# Tuning a minibinder against a plastocyanin-like domain

The target is a plastocyanin-like domain-containing protein from Microvirga.

Target sequence: MFLIVPCTLPAMGQDASTIKRFDMILENGRVAGKPRVLQVVRGDQVDILWTTDRMIMLHLHGYDIEITAAPGSPQHMTFTADATGRFPVEIHGGAGRDRILVYVEVHPR

Starting binder: MTITNDDGEVLSFKTKKEVVDYYKSLSSKYEIAYKEDEDDPEYFNLFLTNKKTGKLRFLSLKFDKDDNLKDIMLGQ

Modelled complex:
């Protein structure tokens, strides 16, 4: 008797609202690599985990969310992506003056 | 590329200068904040607060190296 255990699960990515998670690692107030755009769809639950090697403040424009993160204290930036558009995330307290780190891009369904 | 303004007018822009000049001419109607991207200067962001209504609109614009408009994302 041979037992087969199916373990094919459908990939997530359906047209319904989903949880969108991003793990962002900052080094000296900068995100390495491209692209600098986090893509989501209107209605998504968004959770961005920010890890940093220095104390910083982050501001997501449009949604007007501010968080402070410190070494050893990663911070979640969470929201429902109800407003469409391309919204900058600005860093305060990095090396040098304030700058745009990434964009959150919220697409219509 | 087109933008529909708060009055329902459809505006056509070809260059960054055209967009910037248009909204600068409206400073009596809007409180305007500009955010340029030092690391990727082809992005240009406008934050427009209508002084009469308080309504905020976000425009994120992307231009090529000749300042031709390539992309617009309008936030509500």
């Amino acid at each position: 008797m041979f037992l087969i255990v199916p373990c094919t699960l459908p990939a997530m990515g359906q047209d319904a609202s989903t949880i969108k998670r991003f793990d962002m690692i900052l080094e000296n107030g900068r995100v390495a690599g491209k692209p600098r755009v986090l893509q989501v769809v209107r209605g998504d639950q968004v959770d961005i985990l920010w890890t940093t090697d220095r104390m910083i403040m982050l501001h997501l424009h449009g949604y007007d969310i501010e968080i402070t993160a410190a070494p050893g204290s990663p911070q979640h930036m969470t929201f429902t992506a109800d407003a469409t558009g391309r919204f900058p995330v600005e860093i305060h307290g990095g090396a040098g003056r304030d700058r745009i780190l990434v964009y959150v891009e919220v697409h219509p369904r | 590329m087109t933008i529909t303004n708060d009055d329902g007018e459809v505006l056509s822009f070809k260059t960054k200068k055209e967009v910037v000049d248009y909204y600068k001419s409206l400073s009596s109607k809007y409180e305007i904040a500009y955010k340029e991207d030092e690391d990727d200067p082809e992005y240009f962001n406008l934050f427009l607060t209508n002084k009469k209504t308080g309504k905020l609109r976000f425009l994120s614009l992307k231009f090529d190296k000749d300042d031709n408009l390539k992309d617009i994302m309008l936030g509500q």

All structures and binding effects here are computer predictions, not laboratory measurements.

## The binder's sheet and its neighbouring loop

Q: The binder's Tyr43 rests against the target's Arg86 and Tyr103. Put plainly, does lysine in place of Tyr43 help or harm binding?

A: It harms predicted binding badly. The binder no longer has a reliable placement on the target. A likely reason is that lysine removes a broad aromatic surface while bringing a positive charge close to an arginine. The starting sequence remains the working design.

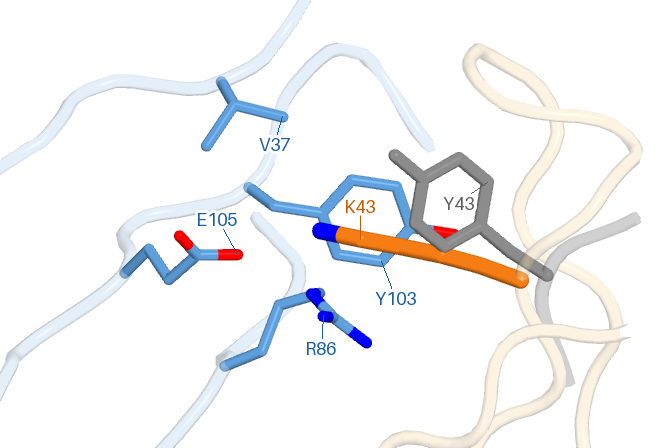
Lysine (orange) in place of Tyr43 (gray), overlaid on the earlier pose, with the target's Val37, Arg86, Tyr103 and Glu105 in blue. Here and below, any dashes link polar atoms that lie close in one sampled model; the description keeps to bonds found in a majority of the models.

Q: Like Tyr43, the binder's Met73 touches the target's Arg86, and it also meets Gly85 and Glu105. What do isoleucine in place of Tyr43 and tyrosine in place of Met73 do to affinity?

A: They lower predicted affinity. The modelled complex is too uncertain to show new contacts. Both mutations could disturb the packing around Arg86, but their effects cannot be separated here.

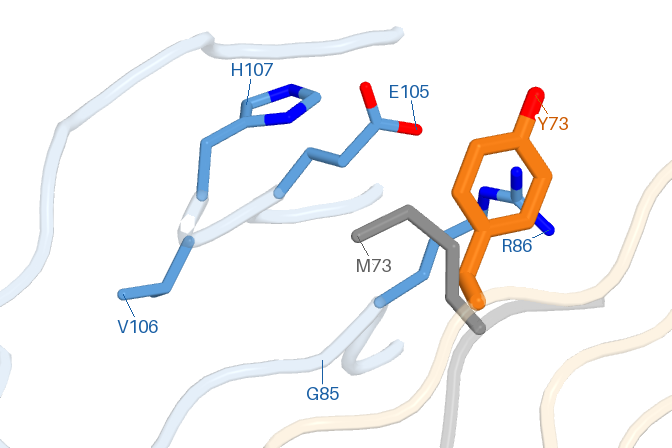
Tyrosine in place of Met73, overlaid on the earlier pose near the target's Gly85, Arg86 and Glu105.

Q: The binder's Phe58 lies against the target's Gly62 and Phe87. Is glutamine in place of Phe58 likely to hurt the interaction?

A: Yes, it is predicted to hurt a great deal. No dependable binding arrangement emerges. Glycine leaves room for a flat ring to approach and phenylalanine offers a nonpolar partner, so a flexible, polar amide is probably a poor substitute.

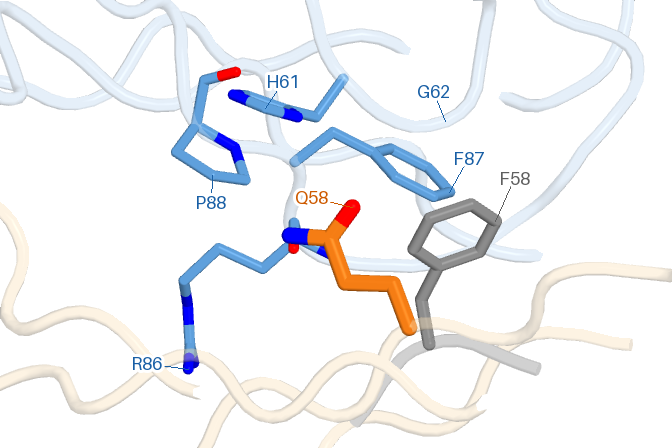
Glutamine in place of Phe58, overlaid on the earlier pose near the target's His61, Gly62 and Phe87.

Q: The binder's Lys35 forms a salt bridge with the target's Glu90, while Met73 covers the target's Gly85, Arg86 and Glu105. Is leucine in place of Lys35, with aspartate in place of Met73, worth it?

A: Probably not, as binding is predicted to fall. Leu35 touches the target's Ile100, and the salt bridge is gone. Asp73 keeps the Gly85 contact and hydrogen-bonds to the backbone of Arg86, but no longer lies against Glu105. Either trade could be responsible.

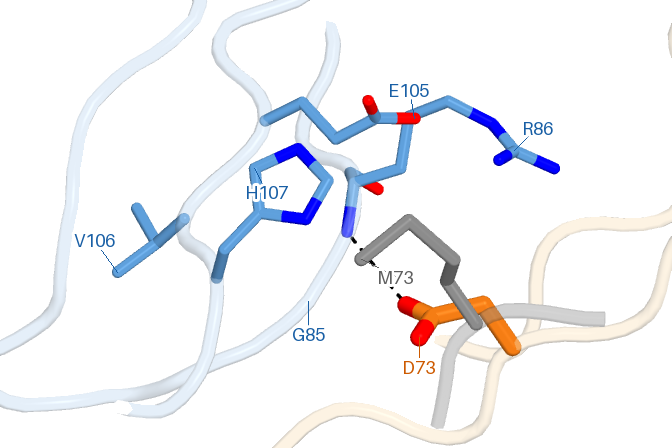
Aspartate in place of Met73, with the target's Gly85, Arg86 and Glu105.

Q: In a binder loop, Asp39 makes a salt bridge to the target's Arg30. Is tryptophan in place of Asp39 bad news for binding?

A: Yes, the prediction is very bad news. The binder's position becomes uncertain. Tryptophan cannot supply the negative charge that pairs with arginine, and its bulk may also be hard to accommodate.

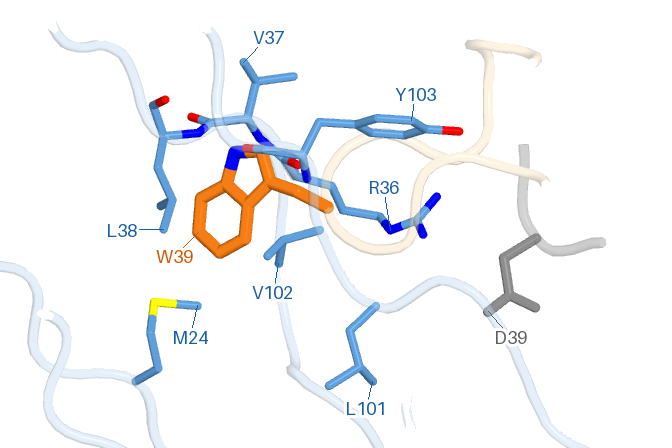
Tryptophan in place of Asp39, overlaid on the earlier pose near the target's Arg36, Val37 and Tyr103.

## The strands facing the target's Arg86 and Tyr103

Q: The binder's Met73 spans the target's Gly85, Arg86 and Glu105. Gain, loss or no change from histidine in place of Met73 alone?

A: A predicted loss. His73 touches Arg86 and hydrogen-bonds to it, but gives up the other two partners. Elsewhere, the binder's Asp37 loses its packing against the target's Ile100. Methionine's flexible chain seems to fit this surface in a way that a new hydrogen bond does not repay.

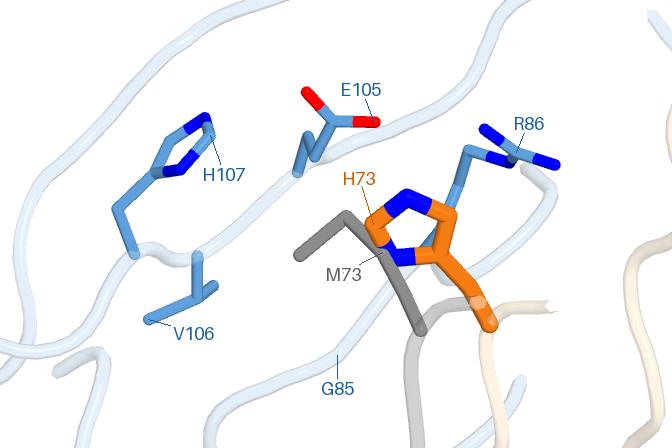
Histidine in place of Met73, with the target's Gly85, Arg86 and Glu105.

Q: The binder's Asn45 hydrogen-bonds to the target's Tyr103. Does phenylalanine in place of Asn45 help or harm?

A: It does severe harm to predicted binding. The resulting pose is too doubtful to interpret. Phenylalanine's side chain cannot make that hydrogen bond, and it may be too large for the space.

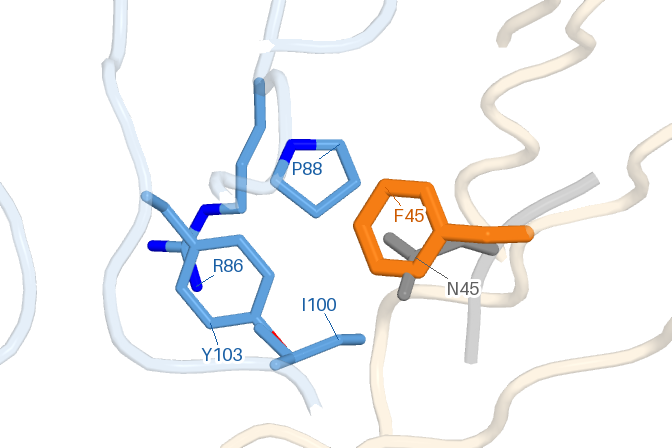
Phenylalanine in place of Asn45, with the target's Arg86, Pro88, Ile100 and Tyr103.

Q: The ring of the binder's Tyr43 reaches both Arg86 and Tyr103 on the target. What does leucine in place of Tyr43 do to affinity?

A: It lowers the computed affinity. Leu43 still meets Tyr103 but loses Arg86. The binder's Asp71 is also no longer close to the like-charged Glu105 of the target, yet that relief does not make up the difference. Nonpolar character alone appears insufficient at position 43.

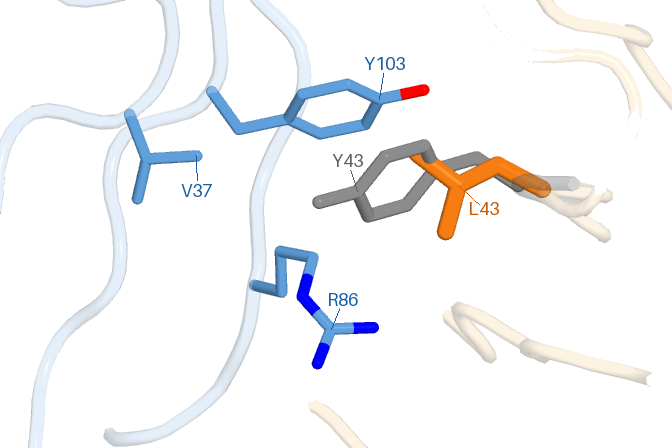
Leucine in place of Tyr43, with the target's Val37, Arg86 and Tyr103.

## In and around the sheet's contact face

Q: The binder's Phe58 sits against the target's Gly62 and Phe87, whereas its Leu74 only grazes the target's Thr84 and Gly85. Would glutamine in place of Phe58, plus phenylalanine in place of Leu74, hurt the interaction?

A: Yes, a large loss is expected. The complex cannot be modelled with confidence. Gln58 was already very damaging alone, and adding a ring at position 74 does not rescue it.

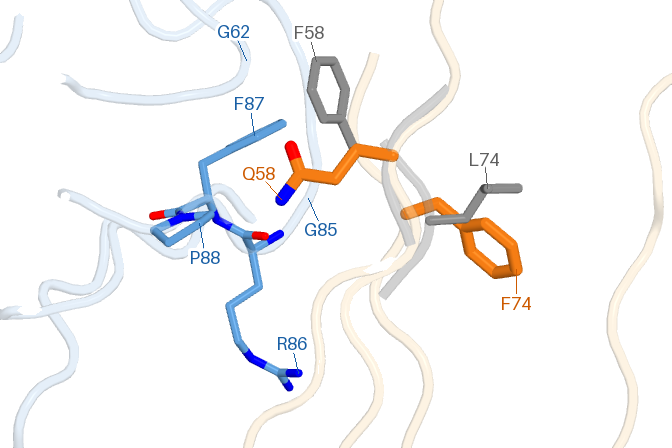
Glutamine in place of Phe58 and phenylalanine in place of Leu74, overlaid on the earlier pose near the target's Gly62, Gly85 and Phe87.

Q: Neither Leu56 nor Ile72, on neighbouring binder strands, makes lasting contact with the target. How about glutamine in place of Leu56 and leucine in place of Ile72: worth it?

A: Probably, yes. A gain in binding is predicted. The new residues do not consistently touch the target either, so contacts do not explain the gain, and neither mutation can be credited alone. Both are carried into the working design.

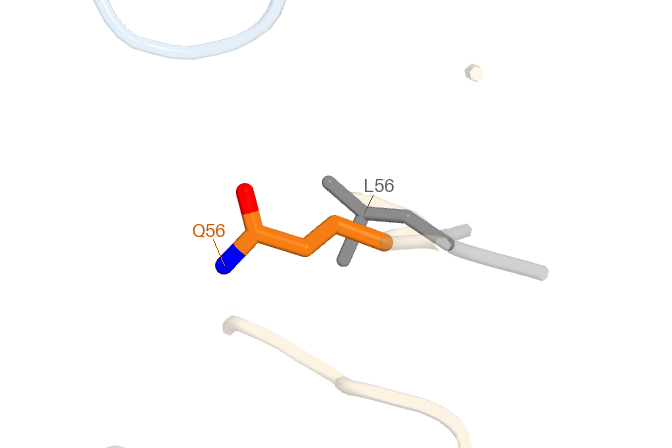
Glutamine in place of Leu56, with no target residue near enough to draw.

Q: In the updated working design, Tyr43 still lies against the target's Arg86 and Tyr103. Is valine in place of Tyr43 bad news?

A: Yes, predicted binding weakens. Like leucine, valine keeps only the Tyr103 contact. Together these variants suggest that the position needs tyrosine's reach and flat face to engage both target residues.

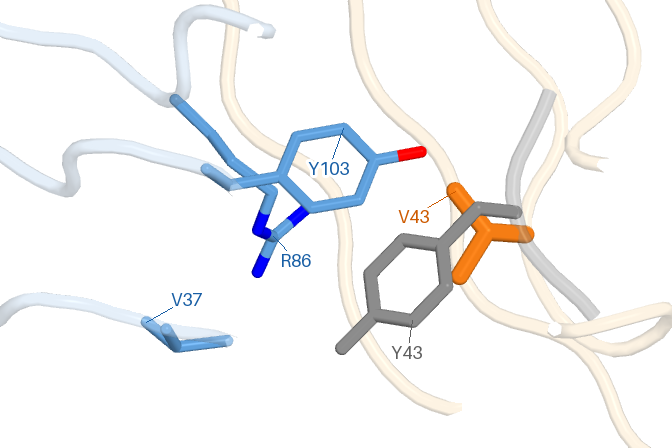
Valine in place of Tyr43, with the target's Val37, Arg86 and Tyr103.

## The acidic loop and the nearby strands

Q: The binder's Asp39 now forms salt bridges with the target's Arg30 and Arg99. Its terminal Gln76 just brushes the target's Gly62, Ala83, Thr84 and Phe87. Gain, loss or no change from asparagine in place of Asp39 and glutamate in place of Gln76?

A: A large predicted loss. Asn39 has neither salt bridge and only skims the target's Arg30 and Ile100. Glu76 keeps the faint contacts except for Thr84. Neutralising position 39 is the more obvious suspect, although this variant does not isolate it.

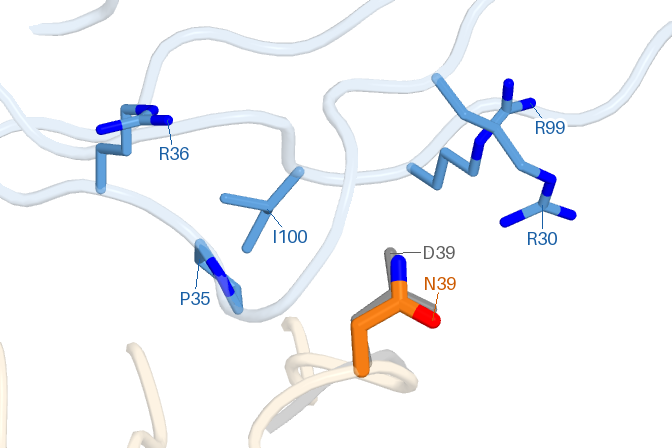
Asparagine in place of Asp39, with the target's Arg30, Arg99 and Ile100.

Q: The binder's Asn45 hydrogen-bonds to the target's Tyr103, and its Lys62 makes glancing contact with the target's Arg86. Do phenylalanine in place of Asn45 and valine in place of Lys62 help or harm?

A: They harm modelled binding greatly. Phe45 nestles among the target's Arg86, Pro88, Ile100 and Tyr103 without the hydrogen bond, while Val62 stays marginal. The binder's Phe47 loses Pro88, and its Ser60 loses a backbone hydrogen bond to Arg86.

A new salt bridge from binder Asp40 to target Arg36 and a backbone hydrogen bond from binder Gln76 to target Thr84 do not compensate. Since Phe45 also fares badly alone, it is the likely cause, perhaps because the ring crowds its neighbours.

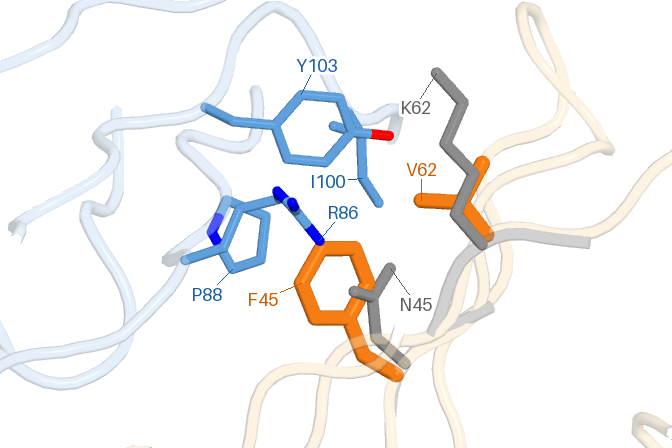
Phenylalanine in place of Asn45 and valine in place of Lys62, with the target's Arg86, Pro88, Ile100 and Tyr103.

Q: The binder's Asp37 forms a salt bridge with the target's Arg36, rests against Ile100 and Tyr103, and hydrogen-bonds to that tyrosine. What does alanine in place of Asp37 do to affinity?

A: It lowers predicted affinity sharply. Ala37 retains only the packing with Tyr103. The loop also changes partners: binder Glu38 gains salt bridges to the target's Arg30 and Arg99, while binder Asp39 loses Arg99. The binder's Asn45 adds packing against Tyr103. These gains apparently cannot replace a carboxylate that holds both an arginine and a tyrosine.

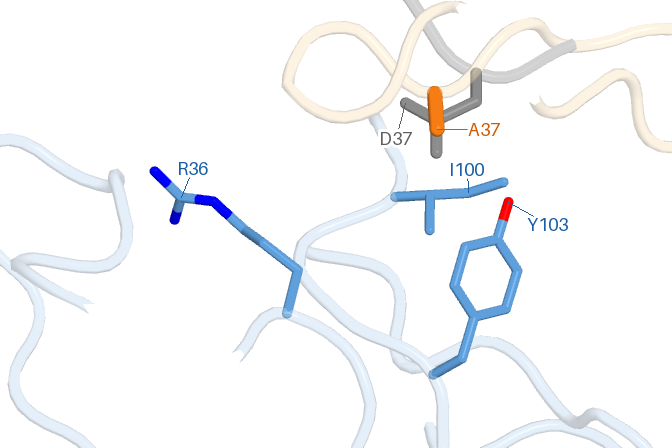
Alanine in place of Asp37, with the target's Arg36, Ile100 and Tyr103.

Q: The binder's Asp39 pairs with the target's Arg30 and Arg99. Its Ser60 lies against the target's Arg86, making side-chain and backbone hydrogen bonds. Are glutamate in place of Asp39 and threonine in place of Ser60 likely to hurt?

A: Yes, they are predicted to hurt severely. Glu39 keeps both salt bridges, and Thr60 loses only the backbone hydrogen bond. So small a change in contacts does not readily explain the drop. Extra length at position 39 or branching at 60 might strain the fit.

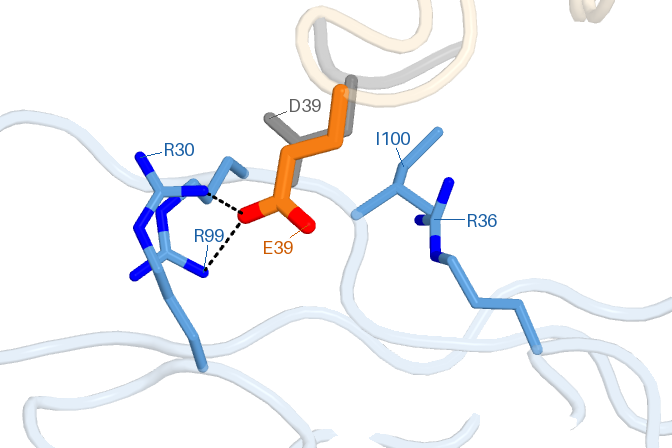
Glutamate in place of Asp39, with the target's Arg30, Arg36, Arg99 and Ile100.

Q: The binder's Phe63 shares a strand with Ser60 but has no persistent contact with the target. Is alanine in place of Phe63 worth it?

A: Probably, yes, as binding is predicted to improve. Ala63 has no regular target partner either. The binder's Gln76 gains a backbone hydrogen bond with the target's Thr84, while Ser60 loses its backbone bond to the target's Arg86, which is therefore dispensable here. Removing the ring may let the sheet settle differently. The mutation joins the working design.

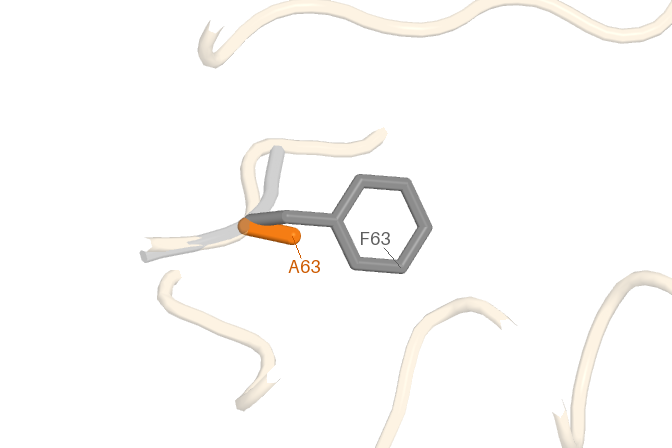
Alanine in place of Phe63, with no target residue near enough to draw.

## The whole interface

The best design overall carries glutamine in place of Leu56, alanine in place of Phe63 and leucine in place of Ile72. Its predicted binding is far better than the starting binder's, and its interface is modelled with confidence.

Final binder: MTITNDDGEVLSFKTKKEVVDYYKSLSSKYEIAYKEDEDDPEYFNLFLTNKKTGKQRFLSLKADKDDNLKDLMLGQ

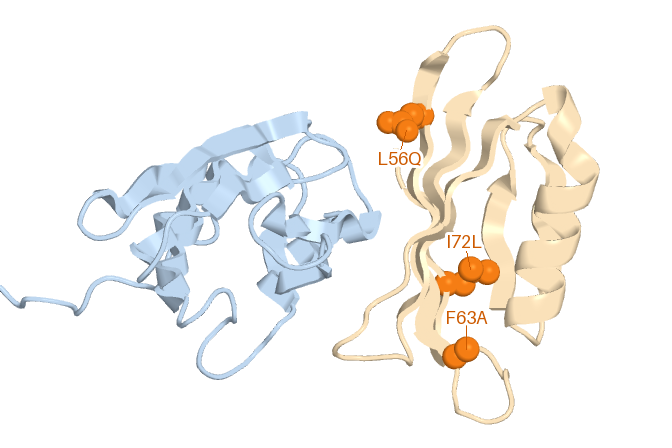
The final complex, with the target pale blue, the binder pale orange and the mutated side chains as orange spheres.

The predictions favor an acidic binder loop facing the target's arginines: Asp37 with Arg36, Glu38 with Arg97, and Asp39 with Arg99. Aspartate is the best-supported choice at 37 and 39.

On the binder's sheet, they favor aromatic rings at 43, against the target's Arg86 and Tyr103, and at 58, against its His61, Gly62 and Phe87. The binder's Phe47, never varied, covers the target's His61 and Pro88. Position 45 appears to need a small hydrogen-bonding side chain for Tyr103. Around the target's Arg86, the favored binder residues are a small polar Ser60, an acidic Asp71 and a flexible Met73, while the binder's Gln76 holds the target's Ala83 and Thr84.

The predictions argue against removing the rings at 43 and 58, neutralising the loop aspartates, putting bulky rings at 39 or 45, or trading Met73 for a polar residue. They favor keeping these contact side chains and exploring strand positions that do not directly grip the target.